Substitutions in an antibody Fv against a UPF0033 domain protein

The target was a small UPF0033 domain-containing protein from the TACK group of archaea, and the sequence used may be just one domain of it.

Target sequence: MRRNTRFIDLRGQKSPFALIRIAKEVKKAKPDEILEFLVDDPETVDEVSPWSERTGNKIISMKKEDSSWIIRIRRRS

Starting Fv: VH: QVQLVQSGAEVKKPGSSVKVSCKAFGGSISDIYLSWVRQAPGQGLEWMGRILPLLGTANYAQKFQGRVTLIADKSTNTAYMELSSLRSEDTAVYYCAGRGFGAHPYTLGIWGQGTMVTVSS VL: DIQMTQSPSSLSASVGDRVTITCRASQGISNRLAWYQQKPEKAPKSLIYAASNLHSGVPSRFSGSGSGTDFTLTISSLQPEDFATYYCQQAYNFPMTFGGGTKVEIK

Computed backbone of the complex, before any changes:
């Protein structure tokens, strides 16, 4: 069981708005906190890597399950 | 509807750089995705990359990795494509092409008029 | 990268003819296929998105069909203004890739 990871369901939200929401939630998180996002927009999946590189927040994992992706992001220190 | 107007034709020497501008009218570049596509004389279309000006993030075709930089200047409502280390095979018409956020993903609905870049000795 | 194979590379046809252009993707792309028209010395213009949906202002003589890997653009009755080169483009992932084009010449 994963402990105390925040989960945010963003299915139905499209780029860039899903990514804006990811950015907002990660910014509110504590340093090094890991957040988990459920996304079903392929453009958002393509955009999260350049955003991660630009902002310093790290993609821990990105796993496709059916028509969705589970993206785990660690807030920068 | 947004319209895209590009800078004029350029003649460049091998090894130099070029910076093509793409100015939006009738809307903000912060409301669209902007791709750059080139077409060598008599050839087909080649996607180079896409910028999301709202967030300043870009995706590049691997072929152009390290040579192309996409830039957006929200204050002037203008995007730029900078291509360095020019070679004769970079001779092409360069298009900027936009897509509104509500349009179908990965499509190119709005096109600039094109900018001819000629690379010759 | 998804390779797009377009055929034929060129064709000549008469006004009124039915014209069919095909496009094949190197992997399944669902219905994520766009078609563009380019007249000489002009920027491309959007014709069709999502394999079969006409862009605004596109005449109803244009149609698109297909899903998966095989796609078709049809002009039901060719007109003089349809002299152009036609490109398919996969709208599935990066890098965006185009077919090699089909030049349509009107006799």

The site was mostly helical. It combined a largely nonpolar surface (P16, F17, L19, I20, A23, P50 and W51) with an acidic stretch (E43, D46 and E47, following P42), and also included R54 and the loop residue S15. Below, binder residues carry HC for heavy chain or LC for light chain, and residues without a prefix belong to the target. Numbering runs sequentially along each chain instead of following an antibody scheme.

In the starting model, HC L52, L54, L55 and T57 of CDR-H2 and HC F101 of CDR-H3 covered the nonpolar surface. HC R50, R99, P105 and Y106, along with LC F94, met the acidic stretch, while HC Y33 hydrogen-bonded to S15.

All structures and binding changes came from a prediction model's assessment of each variant's interface, not from measurement. In each round, a script made substitutions in the template, meaning the best design so far, and the variant was compared with it.

Round 1. HC R50Y/L52N was predicted to bind far worse than the starting design. HC R50 had formed salt bridges with E43 and E47, and HC L52 had rested against P16. Tyrosine cannot supply arginine's positive charge, and asparagine is a polar partner for a nonpolar proline ring. Either mismatch could have mattered, but the variant had no reliable pose to inspect. The template was unchanged.

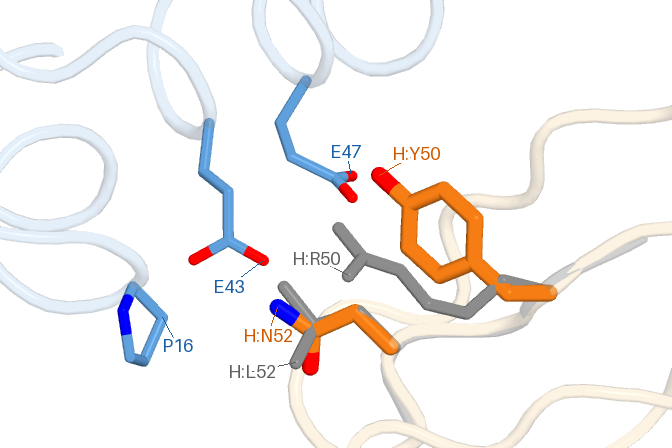
HC R50Y/L52N is overlaid on the template's pose near P16, E43 and E47, with old side chains in gray, new ones in orange and target residues in blue. Throughout, dashed lines are the polar contacts of just the one model drawn; a bond that most other predictions lack is treated as absent in the text.

Round 2. HC R50N/L55W scored far below the template and was dropped. This pair also removed the charge facing E43 and E47. It put a much larger side chain in place of HC L55, which had lain against L19 and I20 while its backbone hydrogen-bonded to R54. The model could not place the variant with confidence. Lost charge pairing was a plausible cause shared with round 1, though crowding by tryptophan could not be excluded.

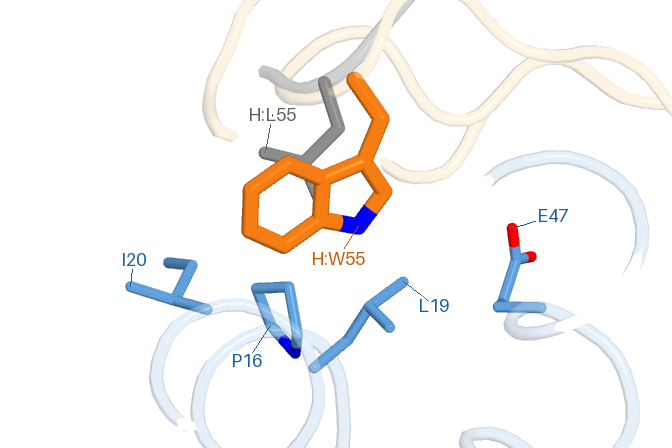
HC L55W, superimposed on the template's pose, is shown with target P16, L19, I20 and E47.

Round 3. HC F101I was predicted to be severely damaging. The phenylalanine had packed against P16 and F17, and without it no dependable pose emerged. Isoleucine is also hydrophobic, but it is shorter and branches next to the backbone. Since this substitution came alone, it suggested that the position needed the reach or flat face of a ring. HC F101 stayed.

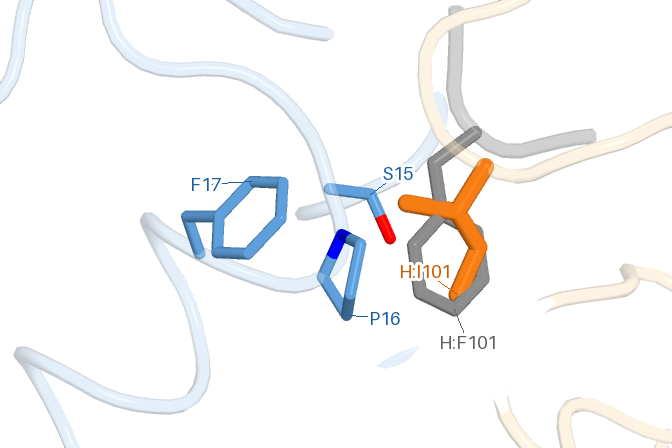
HC F101I is laid onto the template's pose beside target S15, P16 and F17.

Round 4. HC T57V/Y106R was predicted to bind better and became the template. Valine has threonine's shape with a methyl in place of the hydroxyl, a reasonable match for the nonpolar P50 and W51. It kept those contacts and also touched E47. HC Y106 had packed against E43 and hydrogen-bonded to D46 and the P42 backbone, whereas arginine formed a salt bridge with D46. Elsewhere, HC Y33 gained a hydrogen bond to the S15 backbone. Both substitutions made chemical sense, and neither could be credited separately.

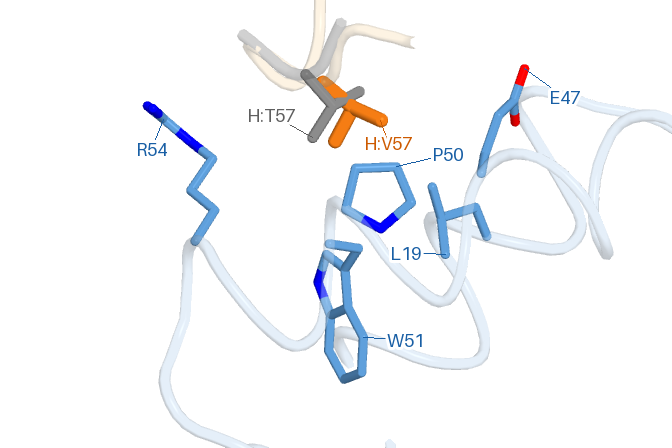
HC T57V is shown among target L19, E47, P50, W51 and R54.

Round 5. HC L34I was computed to be favorable and was carried forward. Neither leucine nor isoleucine at this CDR-H1 position made steady contact with the target, so the contacts did not explain the gain. An indirect effect on the loop holding HC Y33 was possible, but remained a guess.

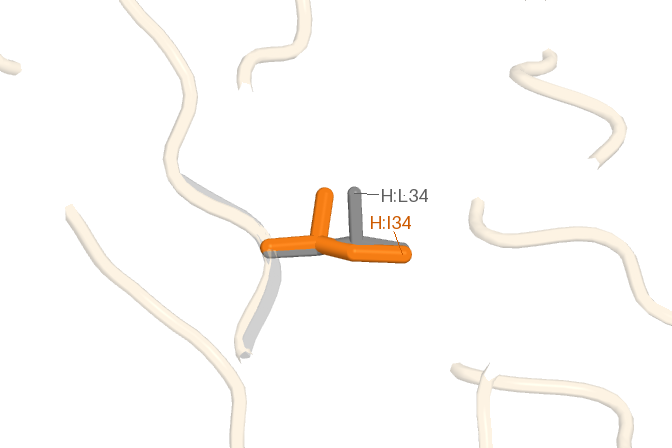
HC L34I is shown with no target residue close enough to be drawn.

Round 6. HC A58P/F101V was predicted to be strongly deleterious, and the template was retained. Alanine and proline at HC 58 both only grazed P50, and valine at HC 101 still met P16, as phenylalanine did in the template. The contacts therefore revealed little. A smaller, branched side chain at HC 101 echoed round 3, but proline might also have strained the CDR-H2 backbone.

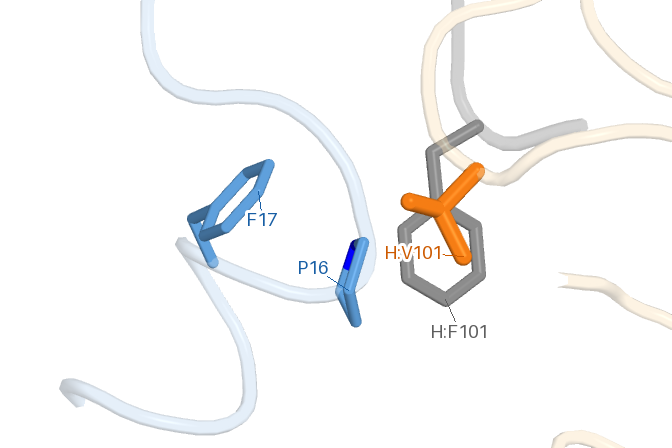
HC F101V is shown next to target P16 and F17.

Round 7. HC L54I/P105K scored below the template and was not kept. HC L54 had packed against P16 and I20, while isoleucine only brushed I20. HC P105 had rested on E43, but lysine found no steady partner despite the nearby acids. HC R106 also lost its salt bridge to D46. The light chain picked up contacts, with LC R32 forming salt bridges to D41 and E43 and LC Y92 meeting P42. Those gains apparently did not make up for the heavy chain's losses.

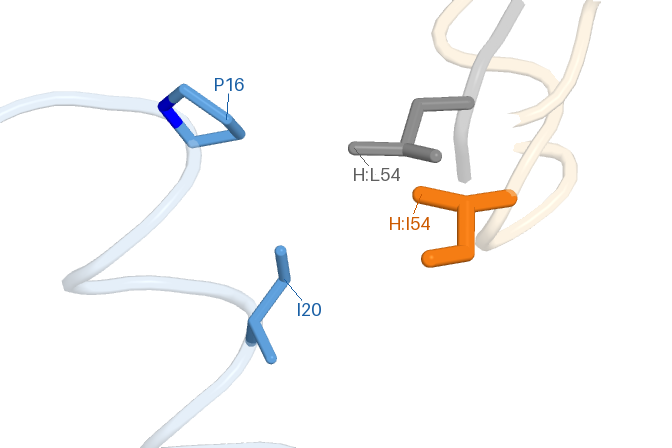
HC L54I is shown beside target P16 and I20.

Round 8. HC Y33I was predicted to bind much worse. Tyrosine had hydrogen-bonded to S15, including its backbone, which an isoleucine side chain cannot do. The isoleucine packed against P16 instead. New contacts also appeared elsewhere: HC R50 hydrogen-bonded to S15, HC L55 reached A23, and HC V57 reached L19. The tyrosine's polar anchor seemed to be worth more than this added packing, and it remained in the template.

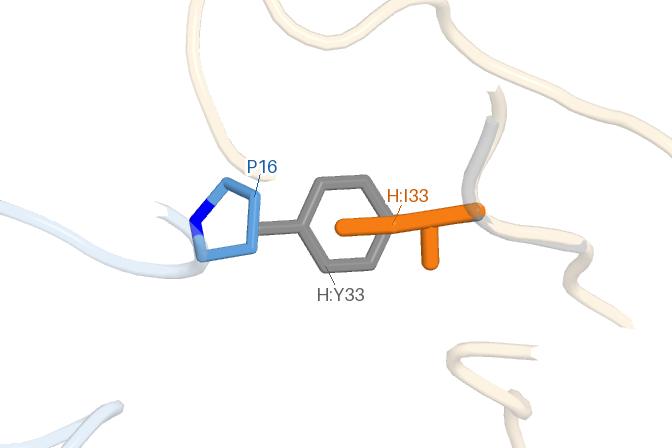
HC Y33I is shown near target P16, with the earlier binder laid onto the variant's pose.

Round 9. HC V57K was computed to be highly unfavorable and was discarded. Valine had sat against E47, P50 and W51, and the lysine variant could not be reliably positioned. Although E47 might seem to invite a positive charge, the rest of this spot was nonpolar. Threonine and valine had both fitted, so lysine was probably too long, too costly to bury, or both.

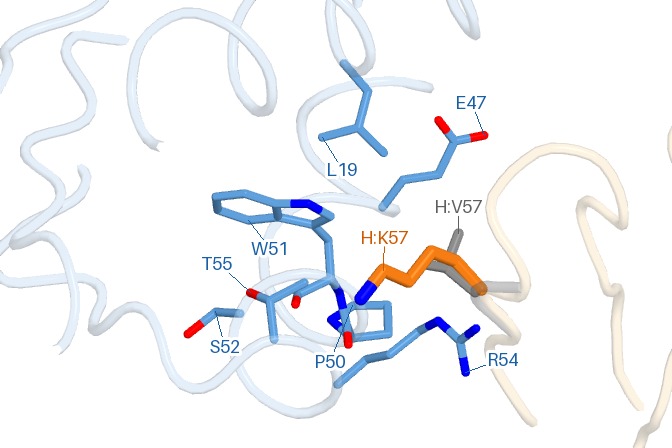
HC V57K is overlaid on the template's pose among target L19, E47, P50, W51, S52, R54 and T55.

Round 10. HC N59Y scored well below the template, a large loss. Asparagine had packed against D46 and hydrogen-bonded to its backbone. Tyrosine touched D46 and P50 but lacked that bond, and HC V57 lost contact with E47. A short amide probably met the backbone at a distance that a bulky ring could not match, so HC N59 was kept.

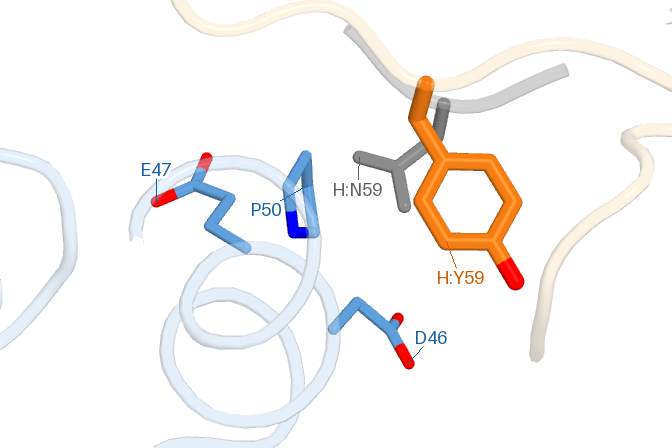
HC N59Y is shown with target D46, E47 and P50.

Round 11. HC L54W was predicted to be very damaging and was set aside. Leucine had bridged P16 and I20, but tryptophan contacted only I20. Isoleucine had likewise lost P16 in round 7, although a second substitution complicated that result. With both an isomer and a larger ring falling short, leucine's particular shape seemed to matter more than hydrophobic bulk.

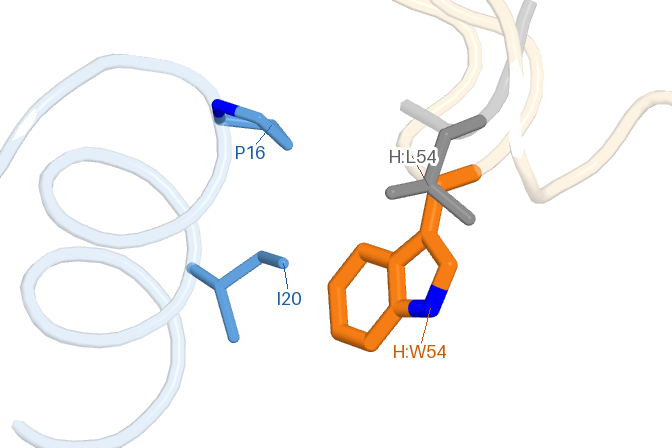
HC L54W is shown beside target P16 and I20.

Round 12. HC S30N was predicted to be neutral. Neither serine nor asparagine at this CDR-H1 position held a steady target contact, consistent with a mild polar exchange outside the interface. With no clear gain, the template kept its serine.

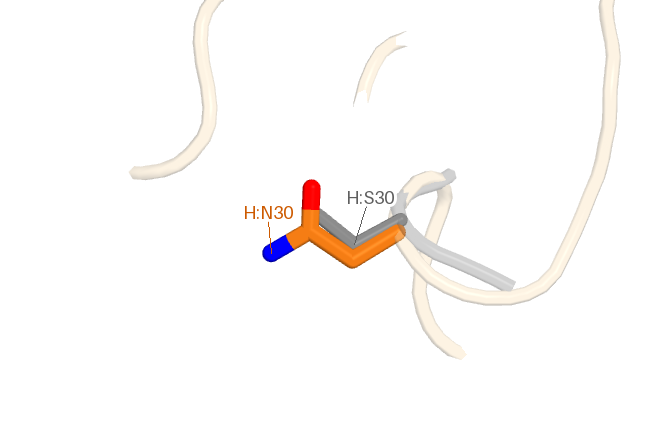
HC S30N is shown with no target residue near enough to appear.

Round 13. HC L55F/R106Y scored above the template and replaced it. Phenylalanine preserved leucine's packing on L19 and I20 and its backbone hydrogen bond to R54, and it extended to W51, a suitable neighbor for an aromatic ring. HC R106 had touched E43 and formed a salt bridge with D46. The restored tyrosine packed against P42 and E43 and hydrogen-bonded to both backbones and to D46. Its own backbone also bonded to E43, while HC V57 lost contact with E47. The gain belonged to the pair. Because HC Y106R had also arrived with a partner, the rounds did not establish whether tyrosine or arginine was preferable.

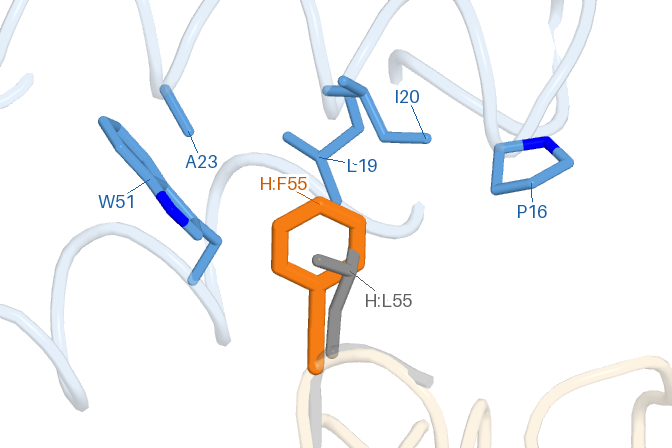
HC L55F is shown among target P16, L19, I20, A23 and W51.

Round 14. HC R99K was predicted to bind far worse and was not adopted. Arginine had formed a salt bridge with E43, whereas lysine, despite its equal charge, made no steady contact. Packing was also lost between HC L54 and P16, HC N59 and D46, and HC P105 and E43. HC F55 gained A23, but LC R32 came close to the similarly charged K14. Arginine's longer reach and broad guanidinium group may have helped hold the whole interface in register.

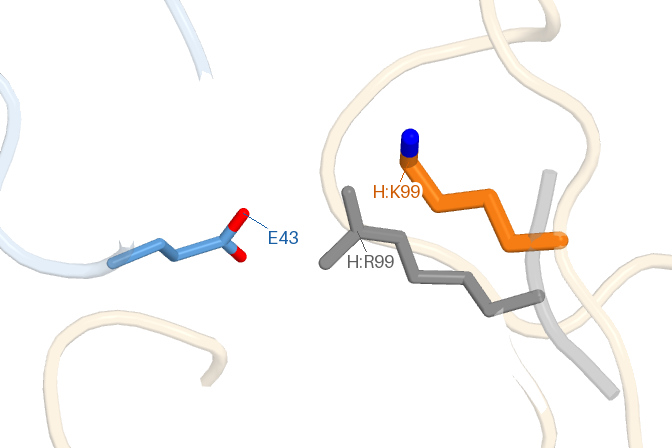
HC R99K is shown with target E43.

Round 15. HC R50W/P105H was computed to be strongly unfavorable, leaving the template as it was. Tryptophan removed the charge paired with E43 and E47, and histidine replaced the compact proline resting on E43. No trustworthy pose resulted. Every replacement of HC R50 had now ended this way, which pointed to its salt bridges, although none had been tested alone.

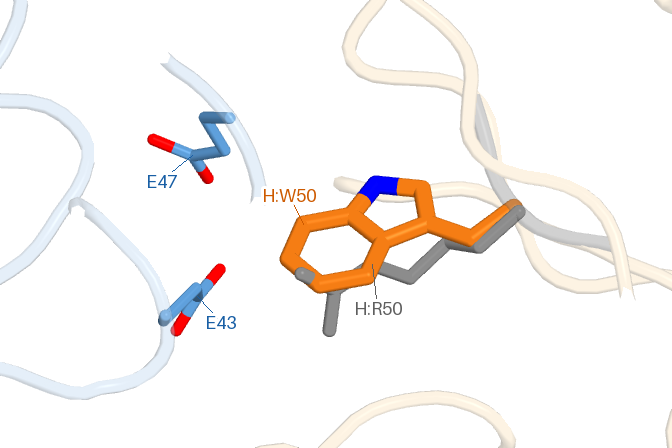
HC R50W is superimposed on the template's pose near target E43 and E47.

The best design overall was the round 13 template, which differed from the start by HC L34I/L55F/T57V, with HC 106 back at tyrosine. It had a confidently modelled interface and was predicted to bind far better than the starting Fv.

Final Fv: VH: QVQLVQSGAEVKKPGSSVKVSCKAFGGSISDIYISWVRQAPGQGLEWMGRILPLFGVANYAQKFQGRVTLIADKSTNTAYMELSSLRSEDTAVYYCAGRGFGAHPYTLGIWGQGTMVTVSS VL: DIQMTQSPSSLSASVGDRVTITCRASQGISNRLAWYQQKPEKAPKSLIYAASNLHSGVPSRFSGSGSGTDFTLTISSLQPEDFATYYCQQAYNFPMTFGGGTKVEIK

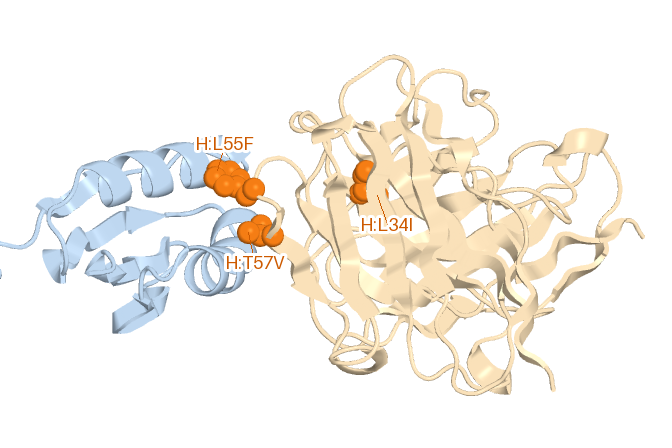
The final complex is shown with the target in pale blue, the binder in pale orange and the side chains that differ from the start as orange spheres.

On the target's nonpolar surface, the predictions favored closely fitted hydrophobic side chains: phenylalanine at HC 101 against P16 and F17, and leucine at HC 54 across P16 and I20, with HC L52 alongside. They also favored designs with phenylalanine at HC 55, reaching L19, I20 and W51, and compact valine at HC 57, against P50 and W51, though each arrived in a pair. Isoleucine at HC 34 helped without a steady target contact.

On the polar parts, the predictions favored arginine at HC 99 for E43 and, less directly, at HC 50 for E43 and E47. Tyrosine at HC 33 and asparagine at HC 59 supplied hydrogen bonds to S15 and the D46 backbone, while HC 106 could engage D46 with either tyrosine or arginine. The predictions argued against trading hydrogen bonds for packing, shrinking HC 101, enlarging HC 54, disturbing HC P105, or introducing lysine simply because an acid was nearby.